Student: How can a small protein cover a site where greasy helix faces and a loop lie among charged side chains? The target is an RNA polymerase ECF-type sigma factor from Bacteroides.

Target sequence: MPHKEDDISYLLSQISEGNSSCFEKMYKRYFKKCYSIALYFVQSTSSAEDVLSDVFLTLWHKRENLKDVKDWDSYLFITTKNHAITFLEKNRQDNLSSIDQIIIEIPGNDLTPEEKLLKKDMEECMQQAIRQLPEKTRIVYCMAKEDHMSYKQISEALDISERTVNTHMTTAIRRLTENLQKYFR

Starting minibinder, 92 residues: SPDYTGLTFEQLYEQDTERAIRLIARAEGTDDTSNARRIVERILEGFKESMSDPWDAWLFLKAVLRFVRDNFGEEAADTILALWLLLRALAD

Structure prediction before any mutation:
Amino acid sequence: MPHKEDDISYLLSQISEGNSSCFEKMYKRYFKKCYSIALYFVQSTSSAEDVLSDVFLTLWHKRENLKDVKDWDSYLFITTKNHAITFLEKNRQDNLSSIDQIIIEIPGNDLTPEEKLLKKDMEECMQQAIRQLPEKTRIVYCMAKEDHMSYKQISEALDISERTVNTHMTTAIRRLTENLQKYFR
Amino acid sequence: SPDYTGLTFEQLYEQDTERAIRLIARAEGTDDTSNARRIVERILEGFKESMSDPWDAWLFLKAVLRFVRDNFGEEAADTILALWLLLRALAD
């Protein structure tokens, strides 16, 4: 029969016997669905890719049982969901270790040429973000941050209320966050 | 304190801390915020530890934002950036 090899029941039967070509056909057919399911649970593209790798590795390792699956769509959904949940539980434990490693990896005193260029770019990026602030907000921000003035000192120097100083400072933080987030993607 | 009645940086810092915790817990797929709280508190400790050198502060920020974005999403990363800026303002 010319279309029998495209039937999912036939593919699963062939996969159960070790046919890796049929496994690849099944993988390509169901990849997007499994990815969408994984992404729904793990909320991250890189995590969804890890979940998918585990799912399809598990399917291949347990391939001898696949010929007995009666509802493939439901089986894939449940299998993908269960792997995603396991991934989330493991990641809660691993995330604290990852933060500790980032802290350890902060560079020391001697910068490479590449790090010196990055430092200059970062300093320019911060100064550009500050320059984009509205004029009065920028003045207040620089007085507080660069000149180390208290709100009371700024209030007296500029003849504005401390409430107005606070409004400028909160506006500065909101605008700096918006201006810098583009740099960090 | 004097006649000021608006939100302070400390109050904004507390609000954004709780927001980051909720966003991370949501990305972890749980209503239990205890692990997300530990993650955020550890990040903030790292920010405070790196504040003594502006270059170390910037490198740690870049690494943390990449980690947070990749694992918990853009909104969580944006909230962590706001917290870093608030900590810089409070350090004075």

Tutor: It has to bury hydrophobic surface while leaving polar groups access to water or a partner. All structures and binding changes here are computed, and none is confirmed by measurement. Each mutant is compared with the parent, the best design so far.

Student: Binder R38 touches target L96, while in helix 4, L81 lies against target T177, L180, Q181 and F184, and L86 against target I173. How would you rate R38→E/L81→N/L86→F?

Tutor: Harmful, most likely. The model cannot place this mutant reliably, so its contacts are unknown. Polar asparagine may suit that largely greasy patch poorly, but the edits are not separated.

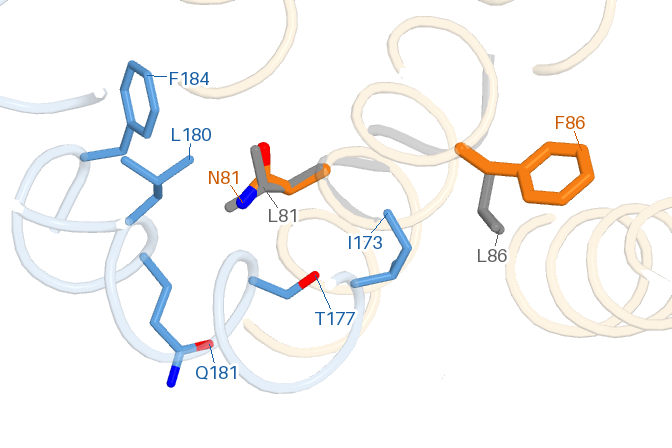
L81→N and L86→F, laid onto the parent's pose, with old side chains gray, new ones orange and target I173, T177, L180, Q181 and F184 blue. Throughout, dashed lines are the polar contacts of just the one model drawn; a bond that most other predictions lack is treated as absent in the text.

Student: D56, in binder helix 3, rests on I106 in the target's loop. Is D56→R better, worse or a tie?

Tutor: Far better in the prediction, and it becomes the parent. Arginine still rests on I106, so that contact doesn't explain the gain. A positive side chain may suit the loop's backbone carbonyls better.

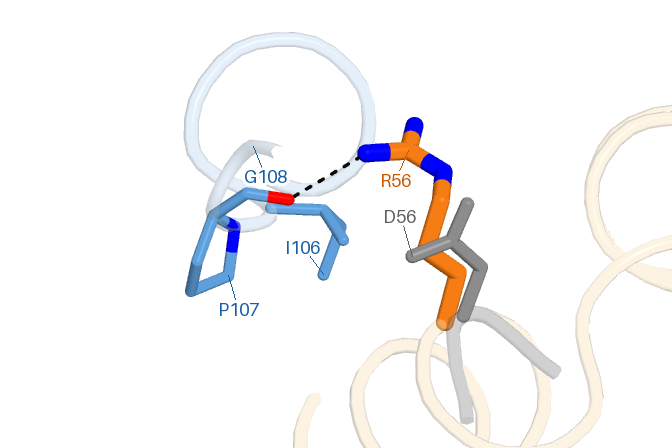
D56→R beside target I106, P107 and G108.

Student: D78, in binder helix 4, hydrogen-bonds to target Q181. Does D78→A leave binding unchanged?

Tutor: Yes, predicted binding is about the same, so the parent stays. Alanine only grazes target T177 and Q181, suggesting that the hydrogen bond adds little.

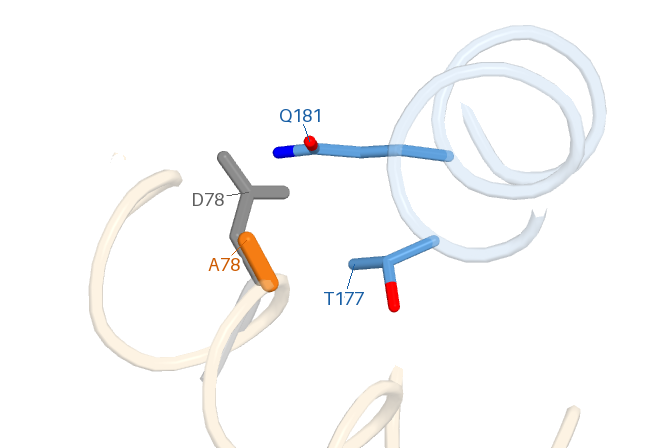
D78→A beside target T177 and Q181.

Student: Binder N35 in helix 2 touches target R92, W58 in helix 3 sits against target M122, C125, M126 and F184, and E74 in helix 4 brushes target R185. Does N35→H/W58→F/E74→Q enhance binding?

Tutor: No, it is predicted to diminish. Histidine bonds to the backbone of target R92, and glutamine leans on R185. Phenylalanine keeps target M122 and F184 but trades C125 and M126 for L118 and Y183. The smaller ring may fit less well, though it isn't tested alone.

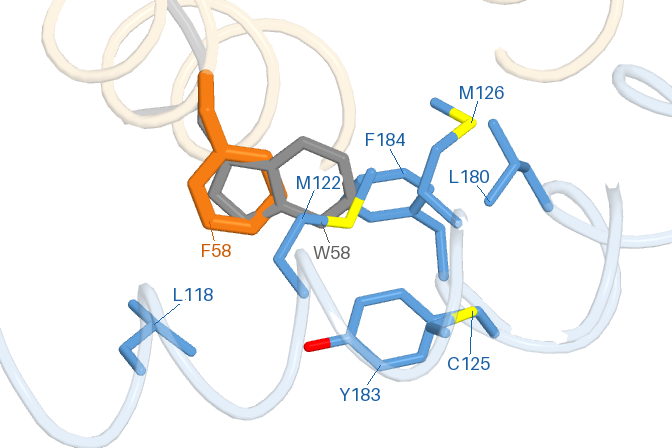
W58→F among target L118, M122, C125, M126, Y183 and F184.

Student: D3, in the binder's opening loop, forms a salt bridge with target R163. How would D3→W change the interaction?

Tutor: It likely wouldn't, by the model, and the edit isn't kept. Tryptophan settles on target T171, perhaps making up for the lost bridge.

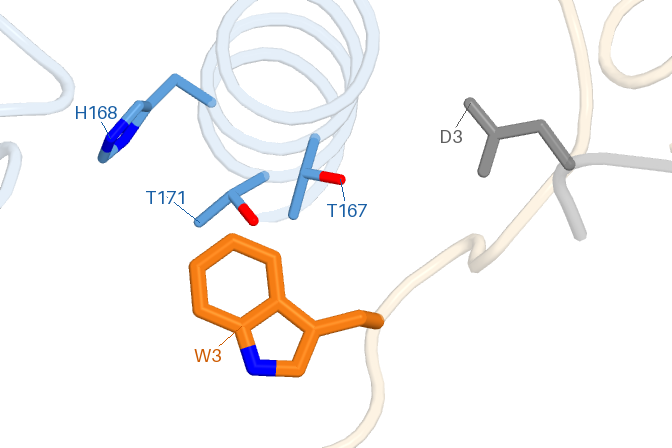
D3→W near target T167, H168 and T171, with the parent laid onto the new pose.

Student: Back at binder W58, against target M122, C125, M126 and F184, how does W58→I rate?

Tutor: Very harmful, the prediction says. Isoleucine reaches only M122, and binder W55 loses touch with target L118 and M122. As with phenylalanine, a smaller side chain seems unable to replace the broad indole.

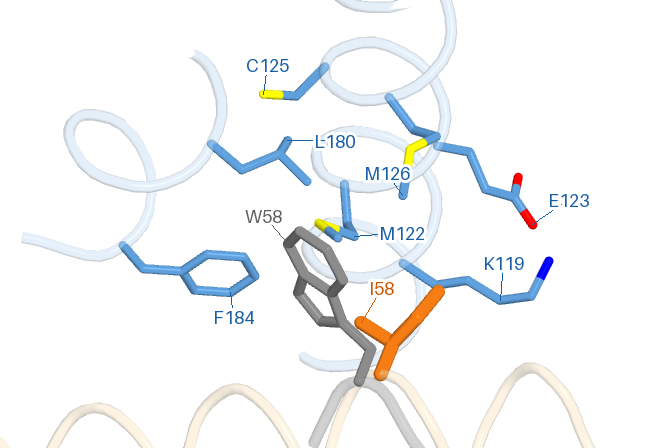
W58→I facing target M122, C125, M126 and F184.

Student: L12, in binder helix 1, contacts target T170. Better, worse or a tie for L12→A?

Tutor: Better, as computed, and it is carried forward. Alanine has no lasting target contact, but binder A82 now meets target T177. Trimming the leucine may let neighbouring surfaces settle closer.

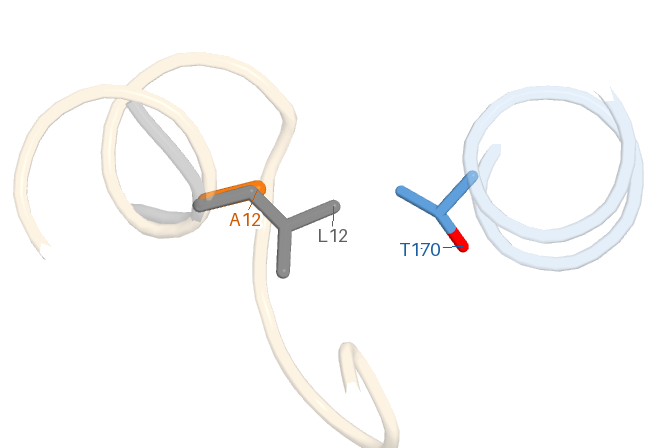
L12→A near target T170.

Student: R42, in binder helix 2, lies along target I99 and pairs with target D100. Is binding unchanged by R42→N?

Tutor: No, predicted binding drops sharply. Asparagine makes no stable contact, the binder shifts, and other contacts with target R92 and I99 disappear. Arginine's reach and charge probably anchor this region.

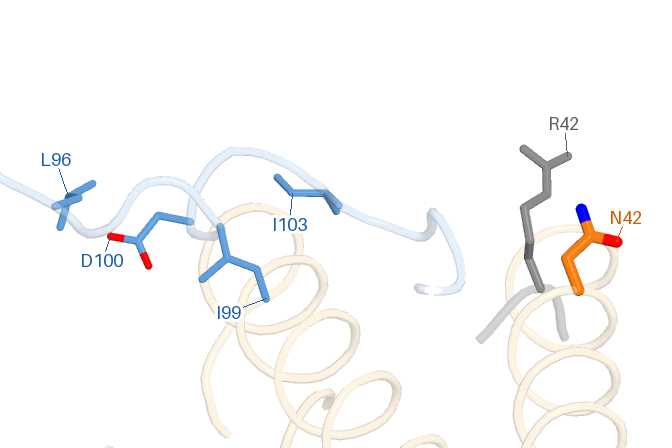
R42→N beside target L96, I99, D100 and I103.

Student: Y4, in the binder's opening loop, covers target T170, I173 and R174. Is binding enhanced by Y4→D?

Tutor: No, it is greatly diminished in the model. Aspartate leaves that surface, and binder L7 loses its backbone hydrogen bond to target N166. The aromatic ring probably holds the loop down as a short acid cannot.

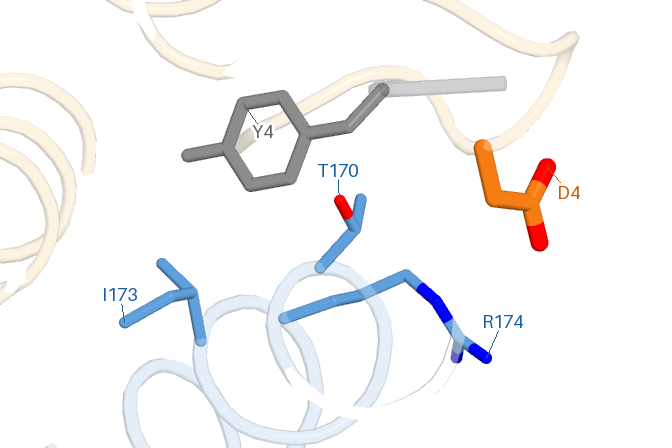
Y4→D near target T170, I173 and R174.

Student: Binder R38 touches target L96. How would R38→Q change things?

Tutor: Little change is expected, so arginine stays. Glutamine touches L96 too, suggesting that this contact needs no positive charge.

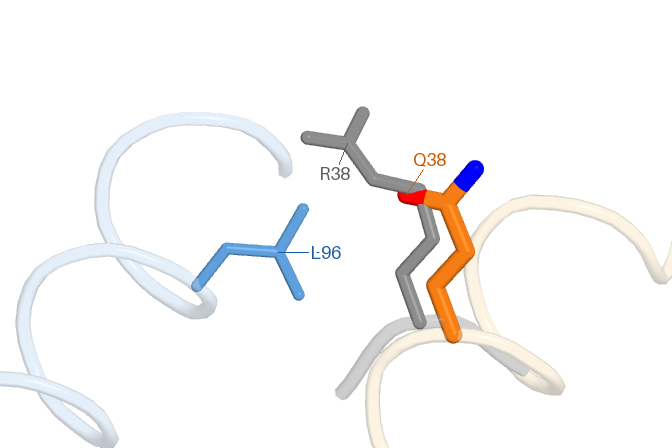
R38→Q beside target L96.

Student: Binder E74 only skims target R185. How would you rate E74→Q alone?

Tutor: Most likely neutral, by the prediction, and it isn't kept. Glutamine lies more fully against R185. That points to the edits at binder positions 35 or 58 for the earlier combined loss.

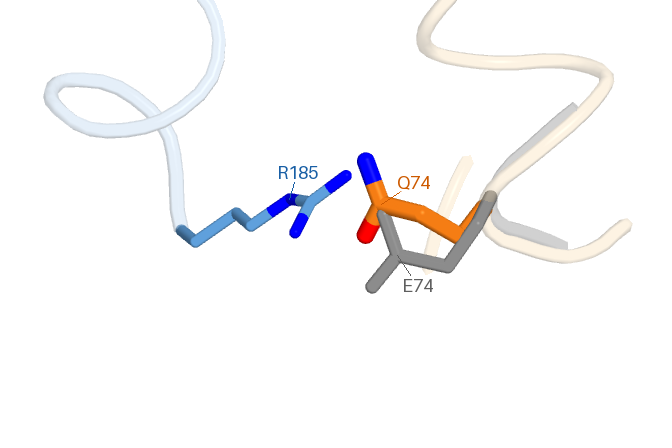
E74→Q beside target R185.

Student: F60, in binder helix 3, contacts target I102, I103 and I106, and binder L86 contacts target I173. Which tag fits F60→L/L86→F: better, worse or tie?

Tutor: Better, by a large predicted margin, making it the parent. Leucine keeps I103 and I106, phenylalanine keeps I173, and binder E28 and N35 gain hydrogen bonds to the target. Both positions stay hydrophobic, so improved shape matching is plausible, but neither edit can take the credit alone.

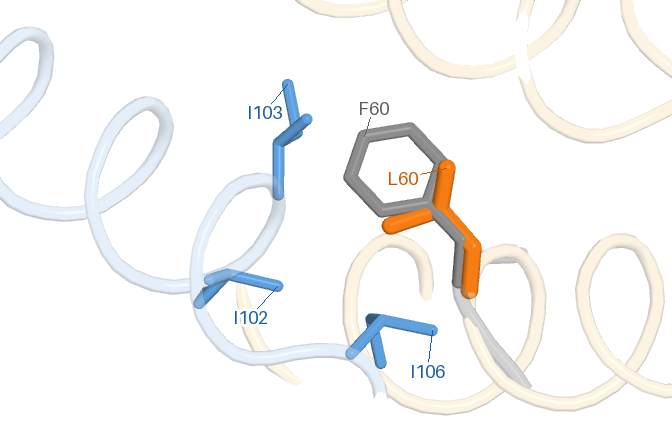
F60→L against target I102, I103 and I106.

Student: Binder loop residue D53 has no regular target partner. W55 in helix 3 touches target L111, L118, K119 and M122. R88 in helix 4 touches target M126 and hydrogen-bonds to target Y141 and, through its backbone, K145. Does D53→N/W55→A/R88→W leave binding unchanged?

Tutor: No, predicted binding goes up, and all three are kept. Asparagine bonds to the backbone of target G108, alanine retains only K119, and tryptophan keeps the K145 contacts. Binder R56 gains a bond to the backbone of target I103, and binder L59 reaches target L111. Less bulk may let helix 3 reseat against the loop, although the contributions are entangled.

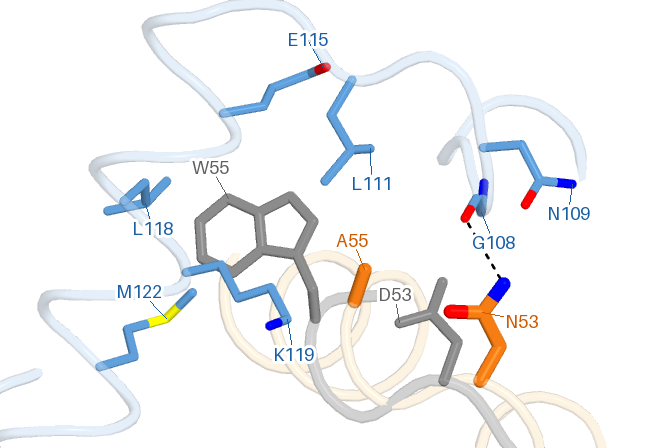
W55→A and D53→N near target G108, L111, L118, K119 and M122.

Student: Binder R56 now bonds to the backbone of target I103 and I106, while binder D78 touches target Q181 and pairs with R185. Does R56→E/D78→F enhance binding?

Tutor: No, the model has it diminished. Glutamate hardly reaches target I106, P107 and G108, and phenylalanine meets Q181 and R185 without a salt bridge. Glutamate cannot donate hydrogen bonds to carbonyls, which fits aspartate's poorer showing here, though D78→F may contribute.

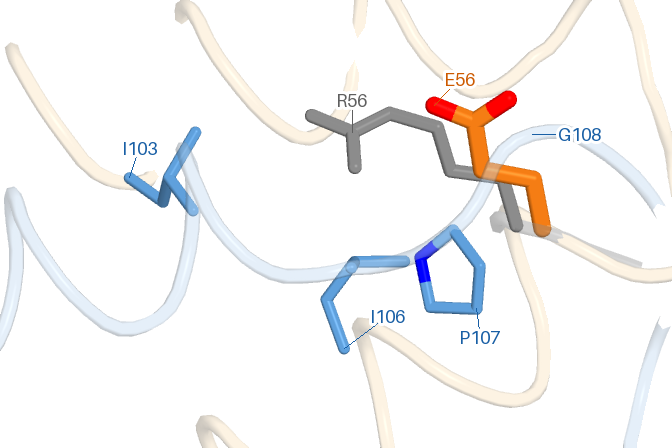
R56→E beside target I103, I106, P107 and G108.

Student: Binder N53 bonds to the backbone of target G108. How would N53→D change the interaction?

Tutor: It is predicted to make little difference, so asparagine stays. Aspartate loses the bond and just brushes G108. The earlier gain therefore probably owes more to W55→A, R88→W or both.

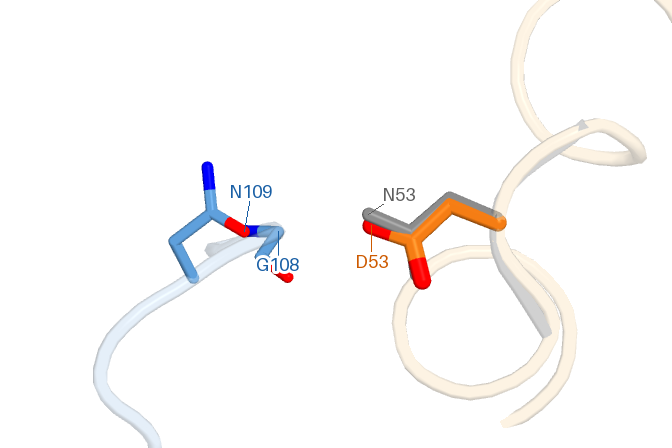
N53→D beside target G108 and N109.

Student: Which design ranks best overall?

Tutor: The one carrying L12→A/D53→N/W55→A/R88→W together with D56→R and F60→L/L86→F, predicted to bind far better than the start.

Its sequence: SPDYTGLTFEQAYEQDTERAIRLIARAEGTDDTSNARRIVERILEGFKESMSNPARAWLLLKAVLRFVRDNFGEEAADTILALWLFLWALAD

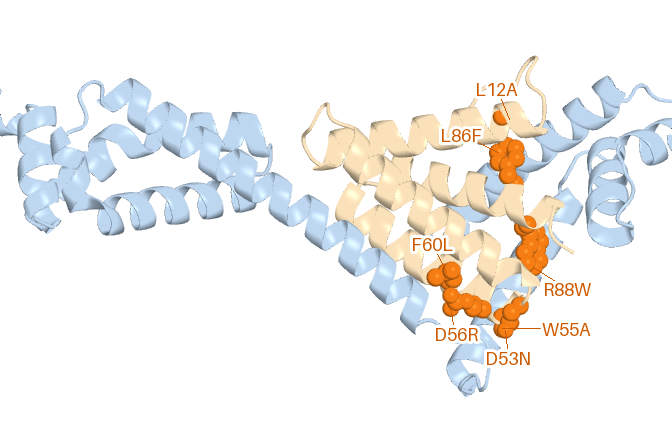
The whole final complex, with the target pale blue, the binder pale orange and side chains that differ from the start as orange spheres.

Student: What does this target want from a binder?

Tutor: The predictions favor large aromatics at binder positions 4 and 58: tyrosine over target T170, I173 and R174, and tryptophan against target M122 and M126. They favor arginine at 42 to pair with target D100, and at 56 to bond to the backbone of target I103 and I106. Hydrophobic binder residues fill out the interface, with L60 on target I102, I103 and I106, and L81, L85 and F86 along the target helix from I173 to F184.

Binder position 12 does better small, as may 55, while 3, 38, 53, 74 and 78 tolerate the single edits tried. The predictions argue against shrinking W58 or R42, against acids at 4 and 56 and, less certainly, against a polar residue at 81.